The binder, a nanobody, started out covering a mixed surface of strands and loops, part hydrophobic and part acidic, on a DUF1292 domain-containing protein from Verrucomicrobiota. Every structure and binding outcome here came from computation, with nothing measured in an assay.

Target sequence: MIKKNDILVYAECLEEGDENCLMIALEDECTPADVPMVKVKELNTTLPLPPINFFEASNYKVVGHAEETDTAEELVKKFLQNGCNDGHK

Starting nanobody: QVQLQESGGGLEQPGGSLRLSCATSGVTVSDVQIGWYRQAPGKQRELVATFLSNGKTYYADFVEGRFTISRDNAKNTVYLQMNGLRPEDTAVYYCHALDYSGRRRRPKQYWGQGTQVTVSS

Predicted complex (target, then binder):
């Protein structure tokens, strides 16, 4: 279950050269109409006021958790990865 | 080649109604998460209403039953019926599509250019 301030990326293993998007959860995950959803803001963007997106939680995975003092730049350096993370089962 | 084009915005009085349309090409509206966001001056763009992956709808709390999202799959068009308009509904309204259909690729977001809704006496 995604919690506020969790750091998210797209869960699929991306093709080489396709860049993932690092996001922060603005609230705990909710489940409207039996679809788990999360409000997110993109961290690796040049927009001064990035949209508050509402995404289906099942398409994303948690890769970290932000502290109140963390900056977007610090989080991007720490958690953003291109390509596939090893999450094999 | 994906295009989202909004129309139907305008000036209304409090309590009035508007119907927004989003004509789409390059995507099939029944295959994507598609809906409406809004952006008031100096604020972040935020969700108003959307179709979810299971075909059901979601509305932000501030809608309070005043707006209804619908779609016409044959015309590849999404609508937002806005009733009981209030001054705080004043914003640019954007159509937004999120396409998860690419395998092993970042989901694609598509935005329209927006339509202005202004509610004032």

Numbering runs sequentially along each chain, without an antibody scheme. All substitutions were in the binder, and each candidate was built on the best design so far, the incumbent.

## Candidate 1

Here's my read on threonine in place of Tyr58, methionine in place of Tyr100 and serine in place of Gly102: probably a large loss in predicted affinity. No reliable complex emerged. Binder Tyr58, in CDR2, had rested on target Pro32 and Phe54. Binder Tyr100, in CDR3, had touched target Tyr10, Asn59 and Tyr60, hydrogen bonding to the last. Losing both rings plausibly mattered more than changing the glycine, which only grazed the target.

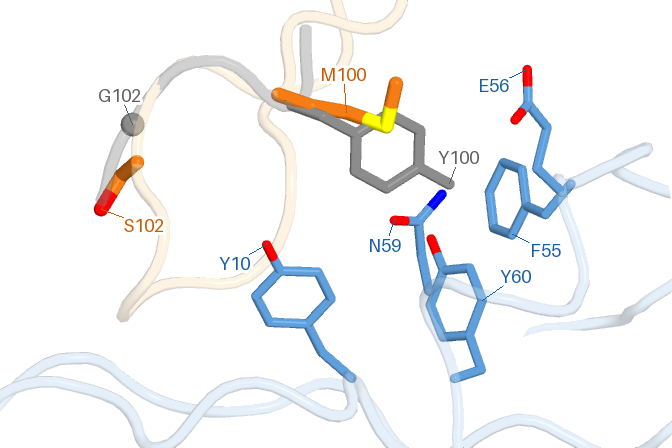
Binder Tyr100 to methionine and Gly102 to serine, overlaid on the earlier pose near target Tyr10, Asn59 and Tyr60, with old side chains gray, new ones orange and target residues blue. In every panel, a dashed line is a polar contact in that particular model; the description keeps to bonds found in a majority of the models.

## Candidate 2

The predicted affinity with isoleucine in place of Ser53 and glycine in place of Arg104 trailed the incumbent's badly. The binder found no convincing position. Isoleucine lacked the hydroxyl that Ser53 had offered target Glu56, and glycine may have loosened CDR3 where Arg104 had bonded to the backbone of target Cys13 and Glu15.

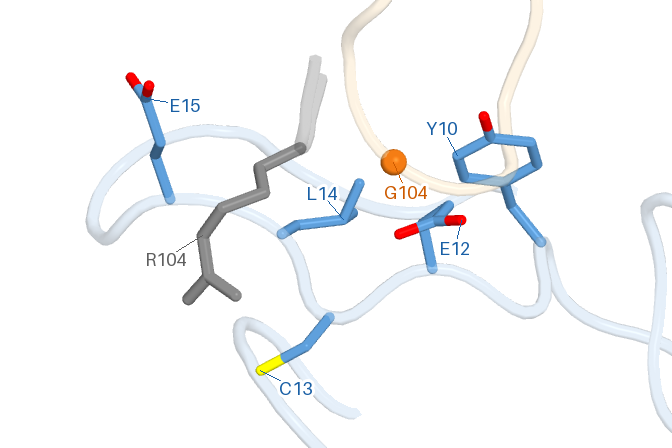
Binder Arg104 to glycine, overlaid on the earlier pose near target Cys13 and Glu15.

## Candidate 3

Predicted affinity with valine in place of Tyr58 and tyrosine in place of Pro107 went down steeply. The docking was again uncertain. Valine offered less surface for target Pro32 and Phe54, while removing the proline beside target Tyr10 may have reshaped CDR3.

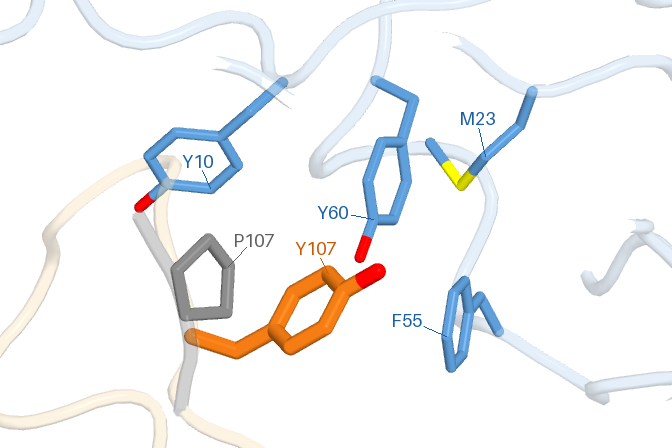
Binder Pro107 to tyrosine, overlaid on the earlier pose near target Tyr10 and Phe55.

## Candidate 4

Swapped into the incumbent, lysine in place of Asn54 and isoleucine in place of Thr57 impaired modelled binding. Binder Asn54 had hydrogen bonded to the backbone of target Ala33 and leaned on target Val35. Lysine kept neither contact and the isoleucine only brushed target Ala33, suggesting that this loop suited a short amide.

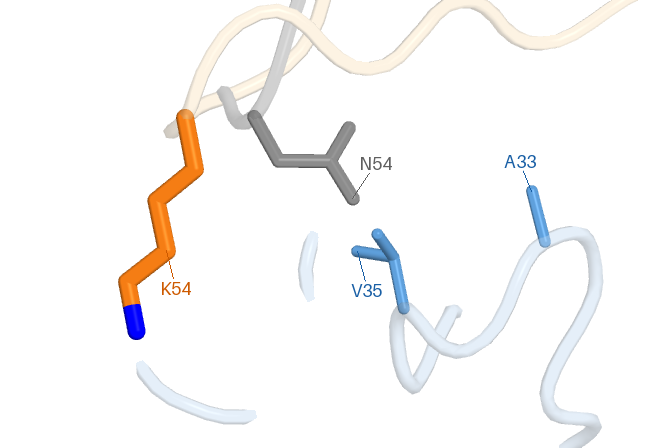
Binder Asn54 to lysine, near target Ala33 and Val35.

## Candidate 5

Asparagine in place of His96, tryptophan in place of Tyr100 and leucine in place of Arg104 greatly weakened predicted binding. No dependable pose remained. Binder His96 had hardly reached target Asn53, so I suspected the other two changes, which disturbed CDR3's hold around target Tyr60 and Cys13.

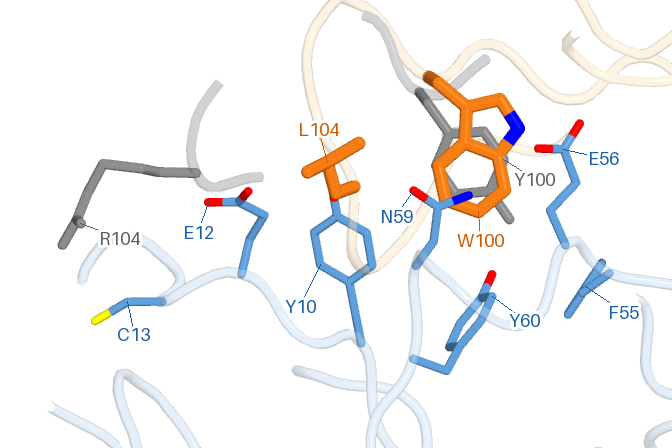
Binder Tyr100 to tryptophan and Arg104 to leucine, overlaid on the earlier pose near target Tyr10, Cys13 and Tyr60.

## Candidate 6

My read on aspartate in place of Asn54, serine in place of Lys56 and phenylalanine in place of Tyr100: probably a major loss in computed affinity. The complex could not be modelled with confidence. Aspartate and phenylalanine each removed a hydrogen bond donor, and CDR2 became more negative against an acidic target. Either effect could have hurt.

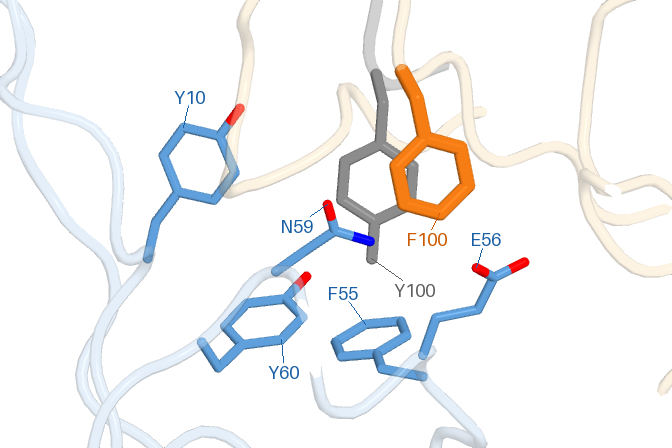
Binder Tyr100 to phenylalanine, overlaid on the earlier pose near target Tyr10, Asn59 and Tyr60.

## Candidate 7

The predicted affinity with arginine in place of Ser101, lysine in place of Arg104 and glycine in place of Arg105 exceeded the incumbent's. The pose shifted, and binder Arg101 took over the salt bridge to target Glu15 from Arg105, where serine had made no lasting contact. Binder Lys104 lay against target Ser58 instead of Cys13, and the Gly105 backbone bonded to target Asn59. Glycine's flexibility may have let the loop resettle, though no substitution was tested alone. This became the incumbent, despite losing some framework contacts.

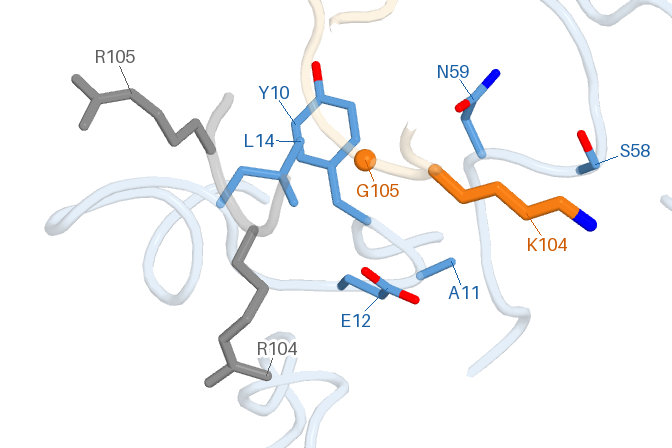
Binder Arg104 to lysine and Arg105 to glycine, with the old binder overlaid on the new pose near target Ser58 and Asn59.

## Candidate 8

Predicted affinity with glutamate in place of Leu52, isoleucine in place of Tyr58 and valine in place of Gly105 fell sharply. No credible pose survived. Binder Leu52 had sat on target Pro32, Val35 and Met37, an unwelcoming patch for a charge. The Tyr58 ring was also gone, and valine may have strained the backbone beside target Asn59.

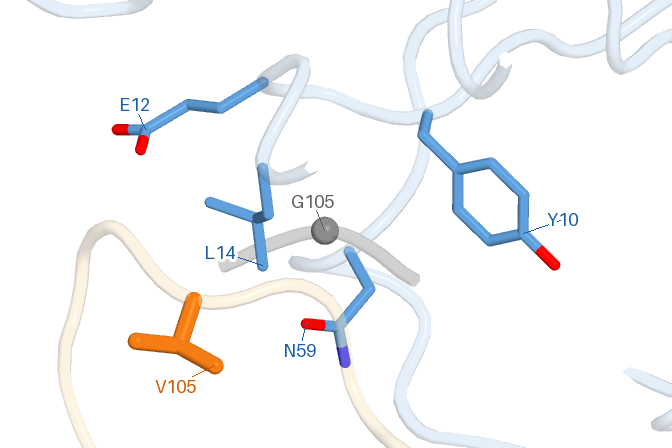
Binder Gly105 to valine, overlaid on the earlier pose near target Asn59.

## Candidate 9

Placed in the incumbent, proline in place of Asn54 and lysine in place of Arg101 impaired predicted binding. Proline lost the contacts with target Ala33 and Val35, and lysine did not hold target Glu15. Charge alone seemed insufficient, perhaps because the bridge needed arginine's reach.

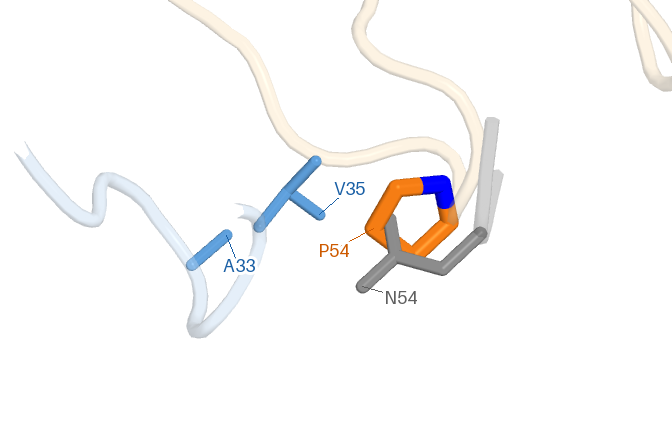
Binder Asn54 to proline, near target Ala33 and Val35.

## Candidate 10

Isoleucine in place of Thr57 and arginine in place of Gly105 weakened modelled binding severely. The isoleucine made no stable contact. In a shifted pose, the restored binder Arg105 reclaimed target Glu15, while binder Arg101 lost it and Arg103 left target Leu14. The arginines at 101 and 105 may have competed for one carboxylate.

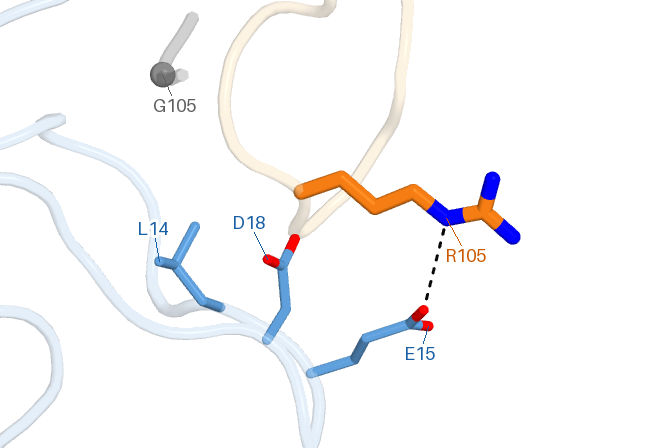
Binder Gly105 to arginine, with the old binder overlaid on the new pose near target Glu15.

## Candidate 11

Here's my read on tyrosine in place of Leu52 and valine in place of Leu98: probably a gain in predicted affinity. Binder Tyr52 kept target Pro32, Val35 and Met37 and added Ala33, so a broad ring seemed to cover that patch better. Binder Val98 retained target Phe55 but gave up target Ile52. Elsewhere, binder Lys104 settled against target Glu12 and Gln109 bonded to target Asn53, while the Gly105 bond disappeared. Both substitutions were carried forward, their separate contributions unknown.

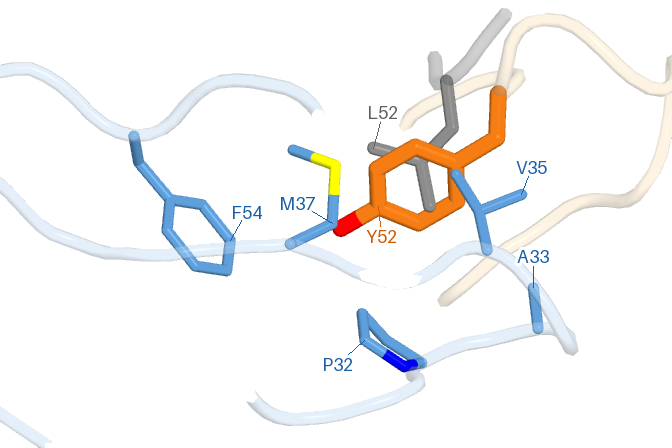
Binder Leu52 to tyrosine, near target Pro32, Ala33, Val35 and Met37.

## Candidate 12

The computed affinity with arginine in place of Asn54, lysine in place of Arg103 and tryptophan in place of Arg106 fell far short of the incumbent's. The pose moved, and binder residues 54 and 103 came away from the target. Salt bridges from Arg103 to target Glu12 and from Arg106 to target Glu42 vanished. Tryptophan lay along target Glu19, Asn20 and Cys21, apparently a poor exchange for charge pairing.

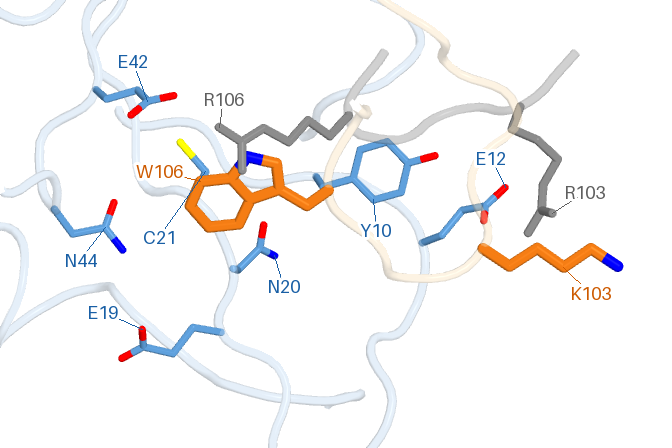
Binder Arg106 to tryptophan and Arg103 to lysine, near target Glu12, Cys21 and Glu42.

## Candidate 13

Predicted affinity with methionine in place of Tyr58, leucine in place of Arg103 and lysine in place of Arg106 dropped a long way. The binder's placement became unreliable. Leucine could not pair with target Glu12, lysine may have been too short for target Glu42, and target Pro32 lost a neighboring ring.

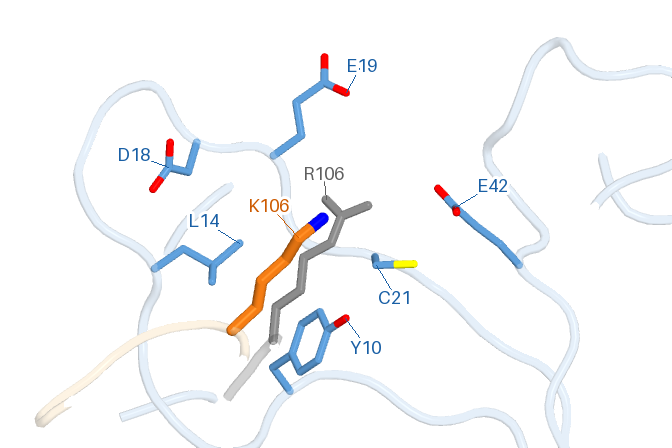
Binder Arg106 to lysine, overlaid on the earlier pose near target Tyr10, Asp18 and Glu42.

## Candidate 14

Swapped into the incumbent, lysine in place of Arg103, glycine in place of Lys104 and glutamate in place of Lys108 heavily impaired predicted binding. The bridge to target Glu12 went, as did binder residue 104's backbone bonds to target Ala11 and Glu12. Target Glu15 lost its bridges to both binder Lys108 and Arg101, consistent with repulsion by the new glutamate.

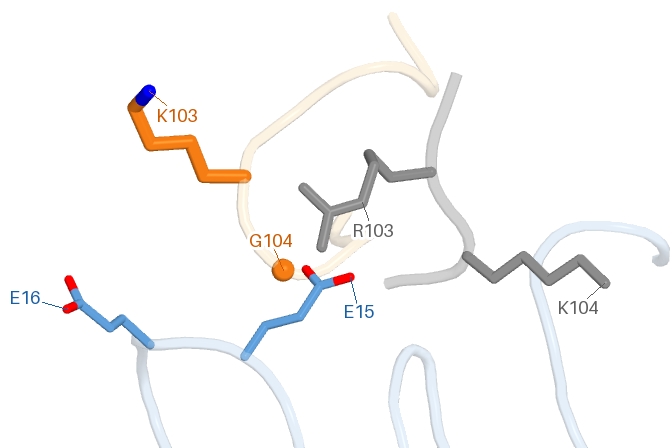
Binder Lys104 to glycine and Arg103 to lysine, with the old binder overlaid on the new pose near target Glu15 and Glu16.

## Candidate 15

Glutamine in place of Tyr100 and leucine in place of Arg103 greatly weakened computed binding. Glutamine traded tyrosine's bond to the backbone of target Glu56 for one to target Asn59. Leucine still touched target Leu14 but could not bridge to target Glu12. The pose shifted and binder Arg101 released target Glu15, suggesting that CDR3's contacts depended on one another.

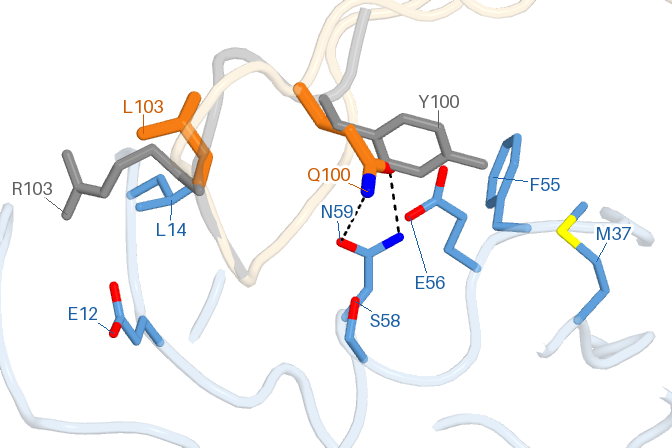
Binder Tyr100 to glutamine and Arg103 to leucine, near target Glu12, Leu14, Glu56 and Asn59.

## Candidate 16

My read on isoleucine in place of Tyr52, glutamine in place of Ser53 and arginine in place of Lys104: probably a loss in predicted affinity. Isoleucine no longer reached target Ala33 or Met37, and glutamine lost the hydrogen bond to target Glu56. Arginine held target Glu12, though not Ala11, so the CDR2 changes looked the likelier cause.

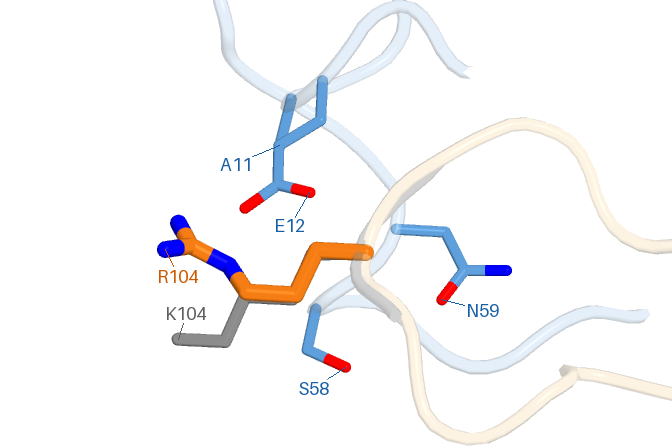
Binder Lys104 to arginine, near target Ala11 and Glu12.

## Candidate 17

The predicted affinity with glycine in place of Ser53 and tryptophan in place of Tyr100 trailed the incumbent's by a wide margin. Both positions lost their hydrogen bonds to target Glu56. Tryptophan spread over target Met37, Phe55 and Glu56, and in the altered pose binder Tyr52 left target Pro32, Ala33 and Val35. The larger ring may have displaced CDR2.

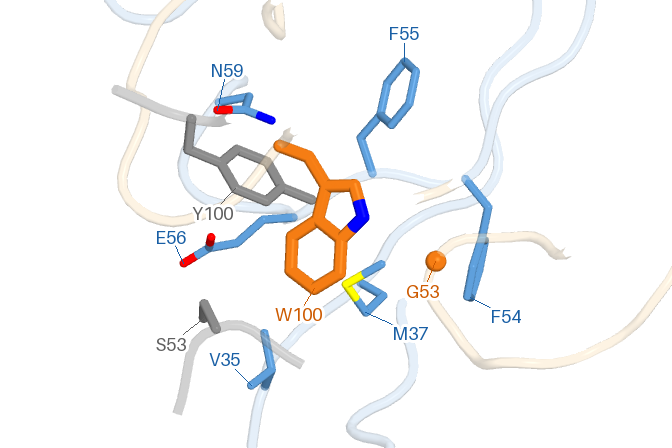
Binder Tyr100 to tryptophan and Ser53 to glycine, near target Met37, Phe55 and Glu56.

## What the predictions favored

Candidate 11 was the overall best, with a confidently modelled interface and predicted binding far better than the start's. Its new residues were Tyr52, Val98, Arg101, Lys104 and Gly105.

Final nanobody: QVQLQESGGGLEQPGGSLRLSCATSGVTVSDVQIGWYRQAPGKQRELVATFYSNGKTYYADFVEGRFTISRDNAKNTVYLQMNGLRPEDTAVYYCHAVDYRGRKGRPKQYWGQGTQVTVSS

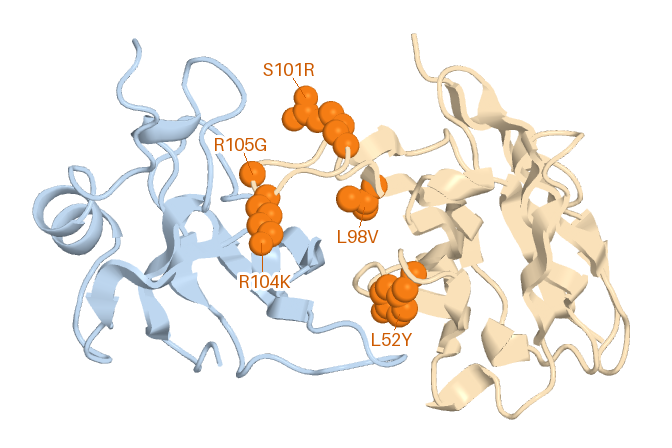
The final complex, with the target pale blue, the binder pale orange and side chains differing from the start as orange spheres.

In CDR2, the predictions favored tyrosines at binder positions 52 and 58 against the hydrophobic patch around target Pro32. Between them, short polar side chains fitted best: Ser53 for target Glu56 and Asn54 for the backbone of target Ala33. Binder Lys56 paired with target Asp34.

In CDR3, they favored positive charges placed to meet specific carboxylates: binder Arg101 and Lys108 for target Glu15, Arg103 for target Glu12, and Arg106 for target Glu42. Binder Lys104 bonded to the target's backbone, with a flexible Gly105 beside it. Binder Tyr100 held target Glu56, while Val98, Pro107 and Gln109 covered target Phe55.

The changes to avoid were replacing binder Tyr58, Tyr100, Ser53 or Asn54, shortening the bridging arginines to lysine, enlarging Gly105, and adding acidic residues at the interface. Every candidate combined substitutions, so these remain inferences from predicted patterns.